A phenylalanine on a helix, flanked by aliphatic side chains and a few charged ones, lay at the centre of the site. It belonged to the target, the Clp protease adaptor protein ClpS from a Chlorobiota bacterium, and the binder set against it was a nanobody. All structures and effects were computed rather than measured, each outcome reflecting how a predicted complex was rated at its interface.

Target sequence: MFLMHSTEQAPDILEIYEIETVDSQNANGNGNVILFNDDYHTFDDVIVQILKATHCSIQKAEQYTWEVHNNGKSNVFQGSIVDCLFVSAVLEEIDLKTHIEY

Starting nanobody: EVQLVESGGGLVQAGESLRLSCAASGSTLSTNIVGWYRQPPGKQREGVAAISSDGTTAYAESVKGRFAISKANAKNTVYLQMNSLRPEDTAVYYCKVLVGLEDYWGQGTQVTVSS

Predicted structure:
Amino acid sequence: MFLMHSTEQAPDILEIYEIETVDSQNANGNGNVILFNDDYHTFDDVIVQILKATHCSIQKAEQYTWEVHNNGKSNVFQGSIVDCLFVSAVLEEIDLKTHIEY
Amino acid sequence: EVQLVESGGGLVQAGESLRLSCAASGSTLSTNIVGWYRQPPGKQREGVAAISSDGTTAYAESVKGRFAISKANAKNTVYLQMNSLRPEDTAVYYCKVLVGLEDYWGQGTQVTVSS
């Protein structure tokens, strides 16, 4: 039954986490939050957590999740070092691995 | 319920100092990341300083060397010492704590720096 859904989209659970925001990518600062791949989390777990941490669009959260899966890491947030500490803390609440570059 | 109360804002002259306080109830600040943000008039809220649970601090470049964040764990309070204040530091200052997955914000305290 799982393979019969390979052409169907996943349930739109992530739409309930969408918030109306102004473009948050226009933050001041040189910090970056790097998210690393692991063998423990599903795509949906990662997408939801990125949404919670960064308040980005669902399209961006999906893009970052695929980048982590394909490339082993992704820069999921750029902004002030203060915001990077908070973003990293949210991602690590579910034991995702992060690193802050600044 | 987690509640944060900022205090210590006011009107000062450029070059003077202020110390902001953020007192918490309903959660222990020593085990949580705490930050100070500010919203200048007509601008977006921006991060100023943060202190992690392990005591690591970080500062926005615009305040580095002038501002210092610290904790008083016995008082469940976080401070922001603001030295060499400039007119561009004028803003409403908020403290923020992350408890679990939830951000909690104080009501804000106004800081006004006149030239």

Numbering ran sequentially along each chain, without an antibody scheme. At the start, target Phe86 met the binder's Ile33 in CDR1 and its Lys96 and Leu98 in CDR3. Framework Tyr37 lay against target Val82 and hydrogen-bonded to target Asp83, while Ala50 and Ala58 in CDR2 touched target Val82 and Ile81, respectively. This nanobody served as the first working design, the best so far, on which swaps were made.

The first design, Ile33Val+Gly35Ser, shortened a side chain resting on target Leu85 and Phe86 and enlarged a CDR1 glycine that grazed Phe86. Predicted binding was far weaker. No reliable pose emerged, so contacts could not apportion the blame.

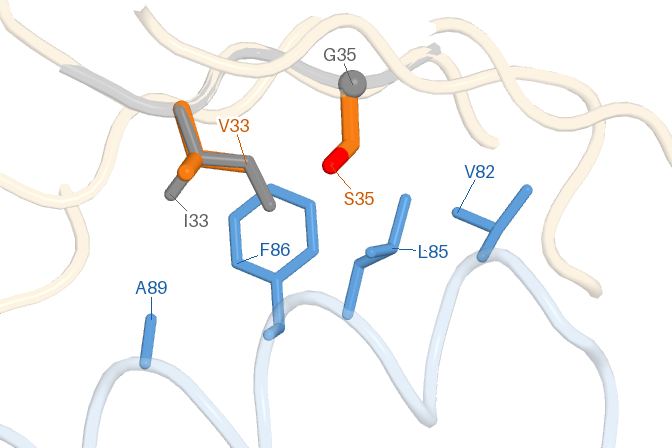
Ile33Val+Gly35Ser laid onto the earlier pose, with old side chains gray, new ones orange, and target Val82, Leu85, Phe86 and Ala89 blue. Dashes in these pictures mark polar contacts in a single prediction; some don't hold up in repeat predictions, and the text doesn't count them.

Ile33Pro+Asp103Trp replaced the same isoleucine along with a CDR3 aspartate at the fringe of target Phe86. The modelled interface deteriorated. Pro33 touched target Ala89, Trp103 lay on target His55 and Val90, and binder Ala50 reached target Leu85. These contacts apparently did not repay those the isoleucine had made, though either swap could have been responsible.

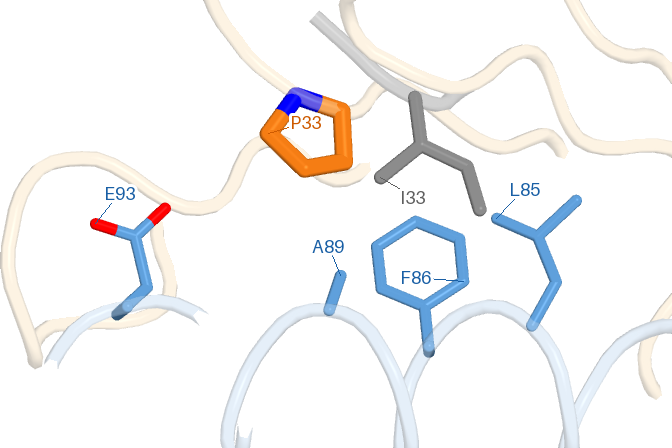
Ile33Pro beside target Leu85, Phe86, Ala89 and Glu93.

Ile33Met+Leu98Thr changed two hydrophobic partners of target Phe86, the leucine also covering target Ala89 and Val90. A large predicted loss followed. The binder could not be placed with confidence, and the two effects remained inseparable.

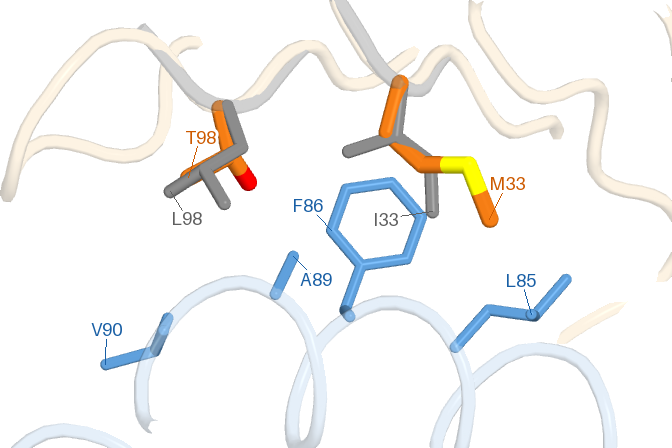
Ile33Met+Leu98Thr on the earlier pose, with target Leu85, Phe86, Ala89 and Val90.

Gly35Ser was next made alone, at the glycine skirting target Phe86. This design was predicted to bind far worse and had no dependable pose. Serine was thus sufficient to account for the first design's result, perhaps because there was little room for a side chain beside the ring.

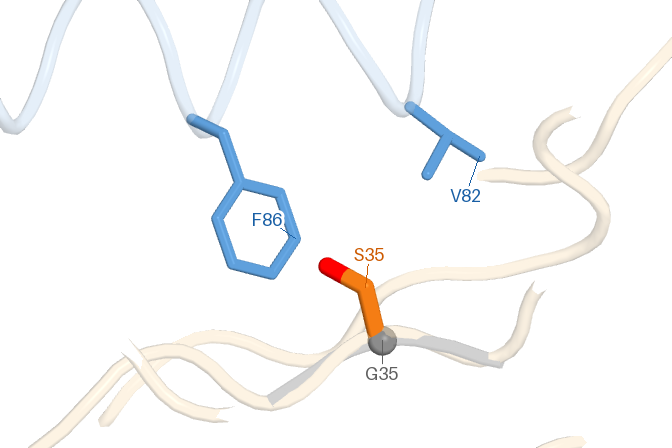
Gly35Ser on the earlier pose, near target Val82 and Phe86.

Leu101Arg put a positive charge in CDR3 where leucine had leaned on target Lys52 and Glu93. Predicted binding was essentially unchanged, and the swap was not kept. Arginine retained the Lys52 contact but did not pair with Glu93, while binder Ala58 gained target Leu85. Its long aliphatic stem probably stood in for leucine.

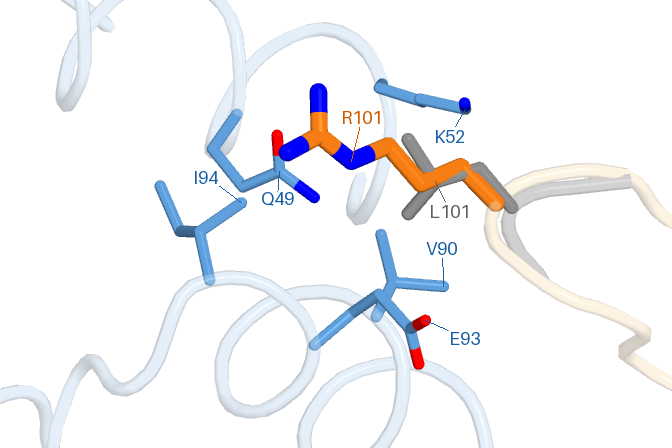
Leu101Arg among target Gln49, Lys52, Val90, Glu93 and Ile94.

Asn32Lys+Ile33Ala changed a CDR1 asparagine with no steady partner and cut back the isoleucine on target Leu85 and Phe86. The modelled interface held about level, leaving the working design in place. In a shifted pose, Ala33 kept Phe86 and Lys32 found no lasting contact. Binder Ala50 gained target Leu85, whereas binder Leu98 and Leu101 left target Ala89 and Glu93, respectively. Resettling may have compensated for the smaller side chain.

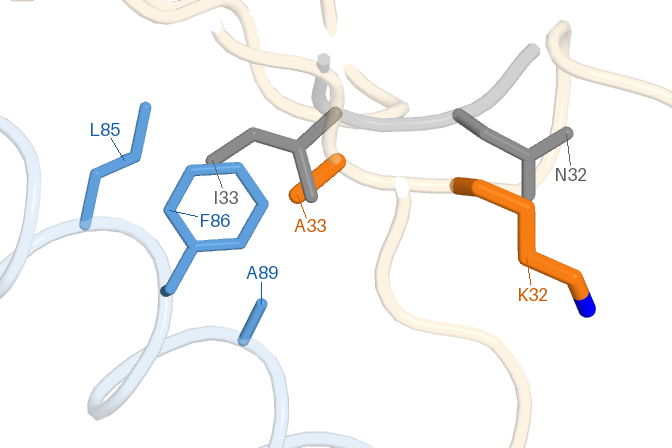
Asn32Lys+Ile33Ala with target Leu85, Phe86 and Ala89.

Ile33Gly removed the side chain on target Leu85 and Phe86 altogether. The result was a predicted loss, with no well-defined pose. In this setting, hydrophobic contact was presumably surrendered with nothing to replace it.

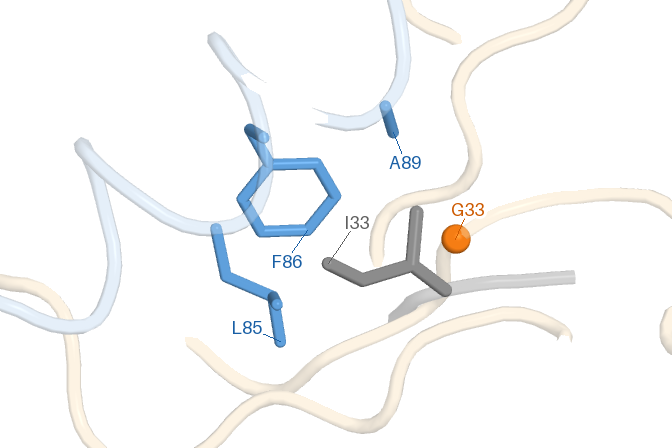
Ile33Gly opposite target Leu85, Phe86 and Ala89.

Leu98Asn brought a polar amide to the position covering target Phe86, Ala89 and Val90. The modelled interface improved, and this became the working design. Asn98 still touched Phe86 and Val90, but the pose moved: binder Ile33 gained target Ala89, binder Ala50 gained target Phe86, and binder Ala58 gained target Leu85, while binder Leu101 left target Glu93. The benefit probably came from this reseating along the helix.

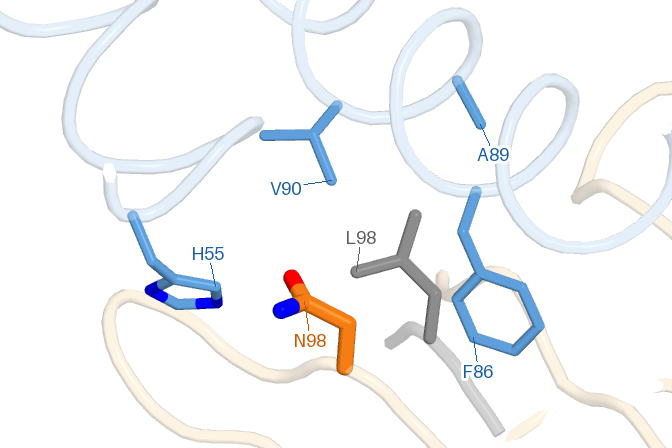
Leu98Asn with target His55, Phe86, Ala89 and Val90.

On that background, Asn32Lys+Ile33Gly replaced the unengaged asparagine and the isoleucine now spanning target Leu85, Phe86 and Ala89. Predicted binding was far stronger, and both swaps joined Asn98 in the working design. Lys32 formed a salt bridge with target Glu93, while Gly33 only skimmed the helix. Binder Asn98 gained a hydrogen bond to the backbone of target Lys52, and binder Asp103 met target His55. Binder Ala50 traded target Phe86 for Leu85, and binder Tyr37 lost its packing against target Val82 and Phe86. Glycine may have made room for the polar groups to reach their partners. Neither swap could be credited alone, and neither had brought a predicted gain in designs bearing Leu98.

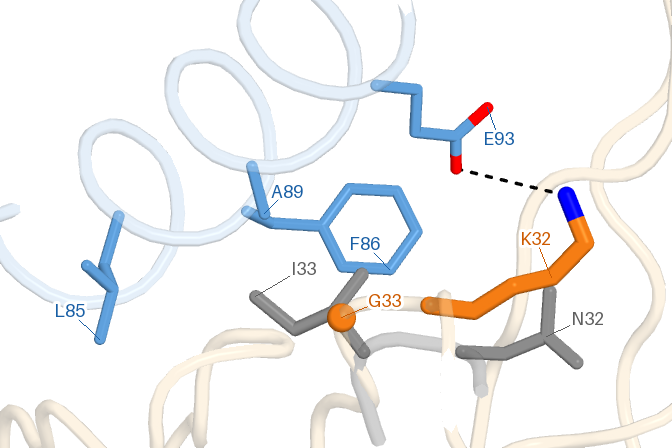
Asn32Lys+Ile33Gly with target Leu85, Phe86, Ala89 and Glu93.

Asp54Gly+Asn98Leu altered a CDR2 aspartate lacking steady contact and restored leucine where asparagine engaged target Lys52, Phe86 and Val90. The predicted loss was large. Leu98 touched all three, but its side chain could not hydrogen-bond to the backbone, and binder Lys32 lost its salt bridge. This pointed to position 98, although Asp54Gly was not tested separately.

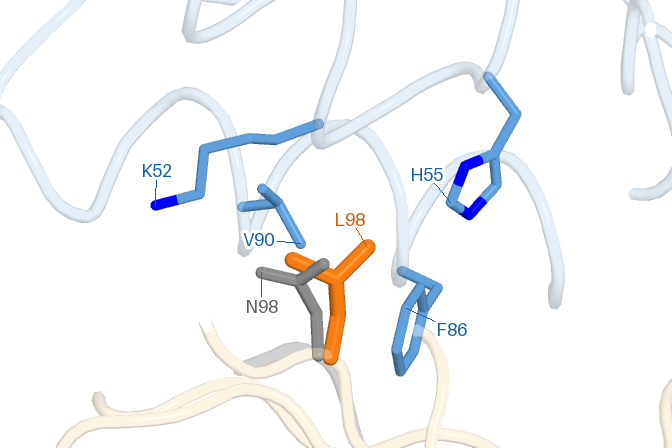
Asn98Leu, with the old binder laid onto the new pose, near target Lys52, His55, Phe86 and Val90.

Gly33Lys introduced a long, charged side chain where glycine skimmed target Phe86 and Ala89. The design was predicted to bind much worse. No trustworthy pose remained, plausibly because lysine crowded a nonpolar surface that offered its charge no partner.

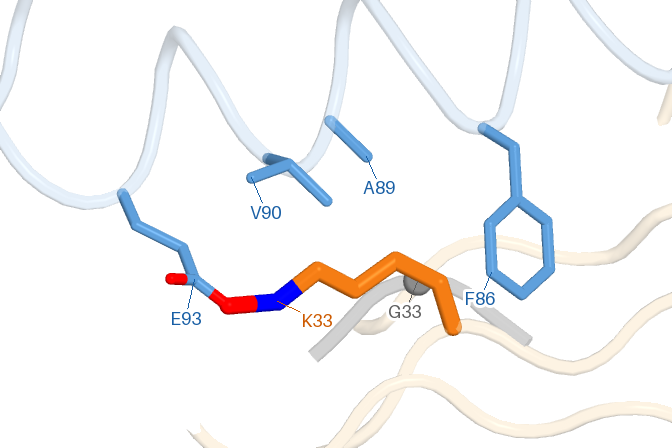
Gly33Lys facing target Phe86, Ala89, Val90 and Glu93.

Thr31Asp+Gly100Leu changed two marginal contacts, one from CDR1 to target Glu93 and one from CDR3 to target Lys52. The modelled interface deteriorated sharply. Leu100 made a backbone hydrogen bond to Lys52 and Asp31 stayed peripheral, but the salt bridge from binder Lys32 disappeared. An acid near Glu93 may have disturbed that pairing, or leucine may have distorted CDR3.

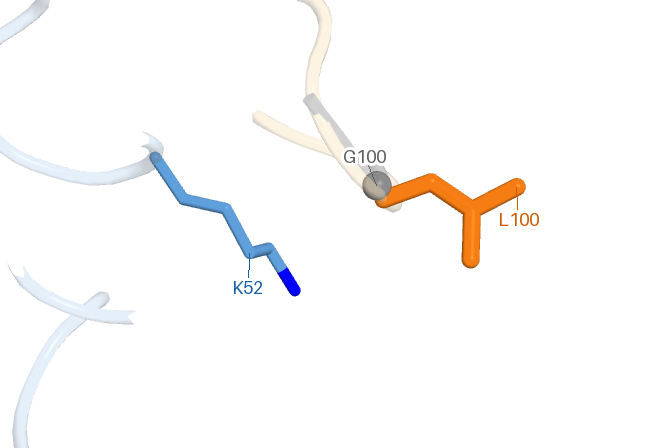
Gly100Leu beside target Lys52, with the old binder laid onto the new pose.

Thr56Trp placed a large aromatic group at a CDR2 position that scarcely reached target Leu85. Predicted binding became much weaker. Tryptophan made the same faint contact, so the contacts left the result unexplained.

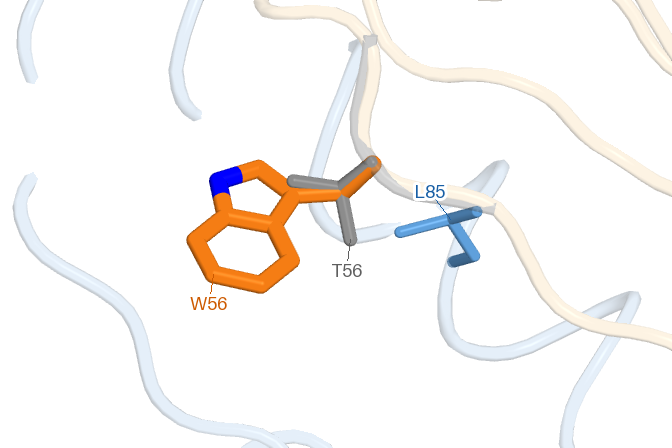
Thr56Trp near target Leu85, with the old binder laid onto the new pose.

Gly100Gln changed only the glycine brushing target Lys52. It brought a large predicted loss and no settled pose. Together with the Leu100 design, this suggested that the loop relied on glycine's small size or backbone freedom.

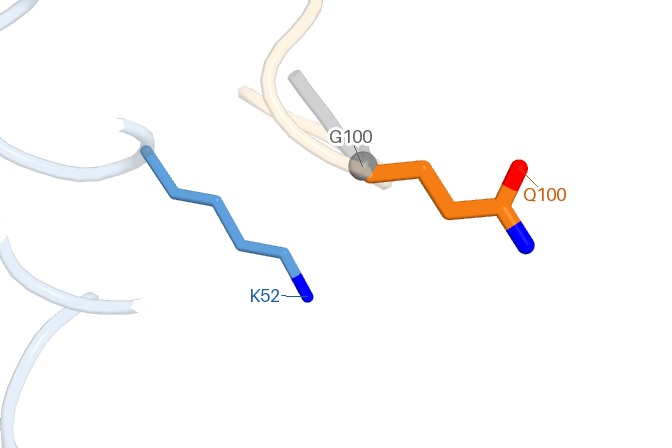
Gly100Gln on the earlier pose, next to target Lys52.

Ala50Val enlarged the CDR2 residue resting on target Leu85. The nanobody was predicted to bind far worse. Val50 touched target Val82, Leu85 and Phe86, and binder Leu101 reached target Leu51, but binder Ala58 lost target Ile81. Despite its wider contact, the branched side chain may have wedged CDR2 out of position.

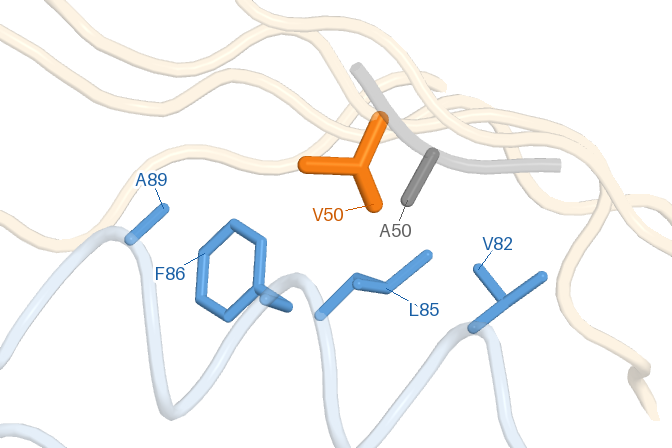
Ala50Val against target Val82, Leu85, Phe86 and Ala89.

Asp103Glu lengthened the binder acid that lay against target His55 and hydrogen-bonded to it. The modelled interface deteriorated severely, leaving the binder's placement uncertain. Since the charge was preserved, reach and geometry were the likely difficulty.

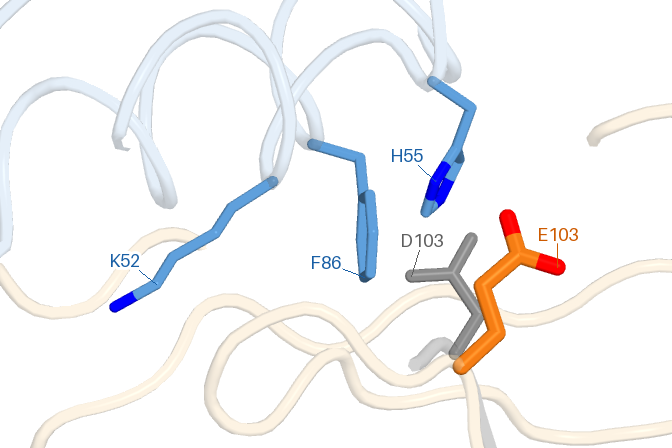
Asp103Glu on the earlier pose, with target Lys52, His55 and Phe86.

Val34Trp+Asp103Leu enlarged a CDR1 valine in slight contact with target Phe86 and made the partner of target His55 nonpolar. Predicted binding was far weaker. Trp34 still hardly reached the target, Leu103 touched His55 without a hydrogen bond, and binder Asn98 lost target Val90. The missing bond was a plausible cause, though tryptophan's bulk could also have contributed.

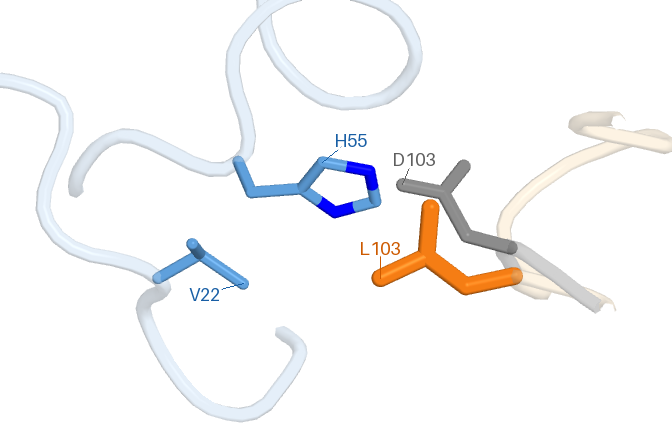
Asp103Leu near target Val22 and His55, with the old binder laid onto the new pose.

The best design overall carried Asn32Lys+Ile33Gly+Leu98Asn. It had a confidently modelled interface and was predicted to bind far better than the starting nanobody.

Final nanobody: EVQLVESGGGLVQAGESLRLSCAASGSTLSTKGVGWYRQPPGKQREGVAAISSDGTTAYAESVKGRFAISKANAKNTVYLQMNSLRPEDTAVYYCKVNVGLEDYWGQGTQVTVSS

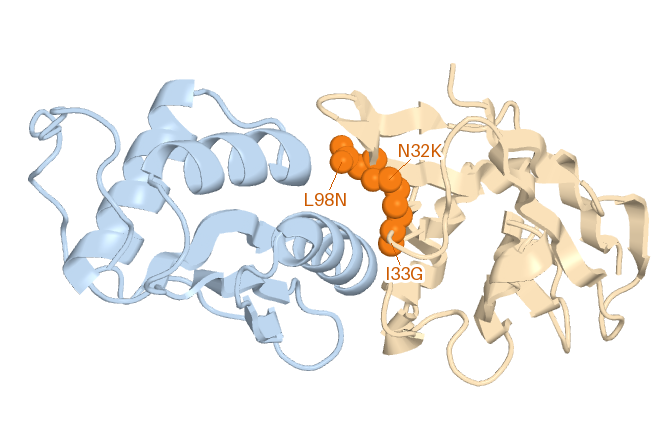
The whole final complex, with the target pale blue, the binder pale orange and side chains differing from the start as orange spheres.

The predictions favored a binder that covered the target's hydrophobic helix without excess bulk and secured its edges with polar contacts. Binder Ala50 and Ala58 covered the patch at target Ile81 and Leu85, binder Lys96 and Asn98 lay on target Phe86, and Asn98 also met target Val90. Around them, the preferred binder had lysine at 32 for target Glu93, an amide at 98 for the backbone of target Lys52, and a short acid at 103 for target His55. Its Tyr37, never varied, hydrogen-bonded to target Asp83. Leucine at 101 rested on target Lys52, where arginine had served about equally in the starting design.

Glycine at binder position 33 was favored only in company with Lys32 and Asn98. The predictions disfavored lysine there, as well as serine at 35, valine at 50, tryptophan at 56, glutamate at 103 and the designs that replaced Gly100. On this surface, small residues that appeared to let polar partners meet counted for more than added hydrophobic contact.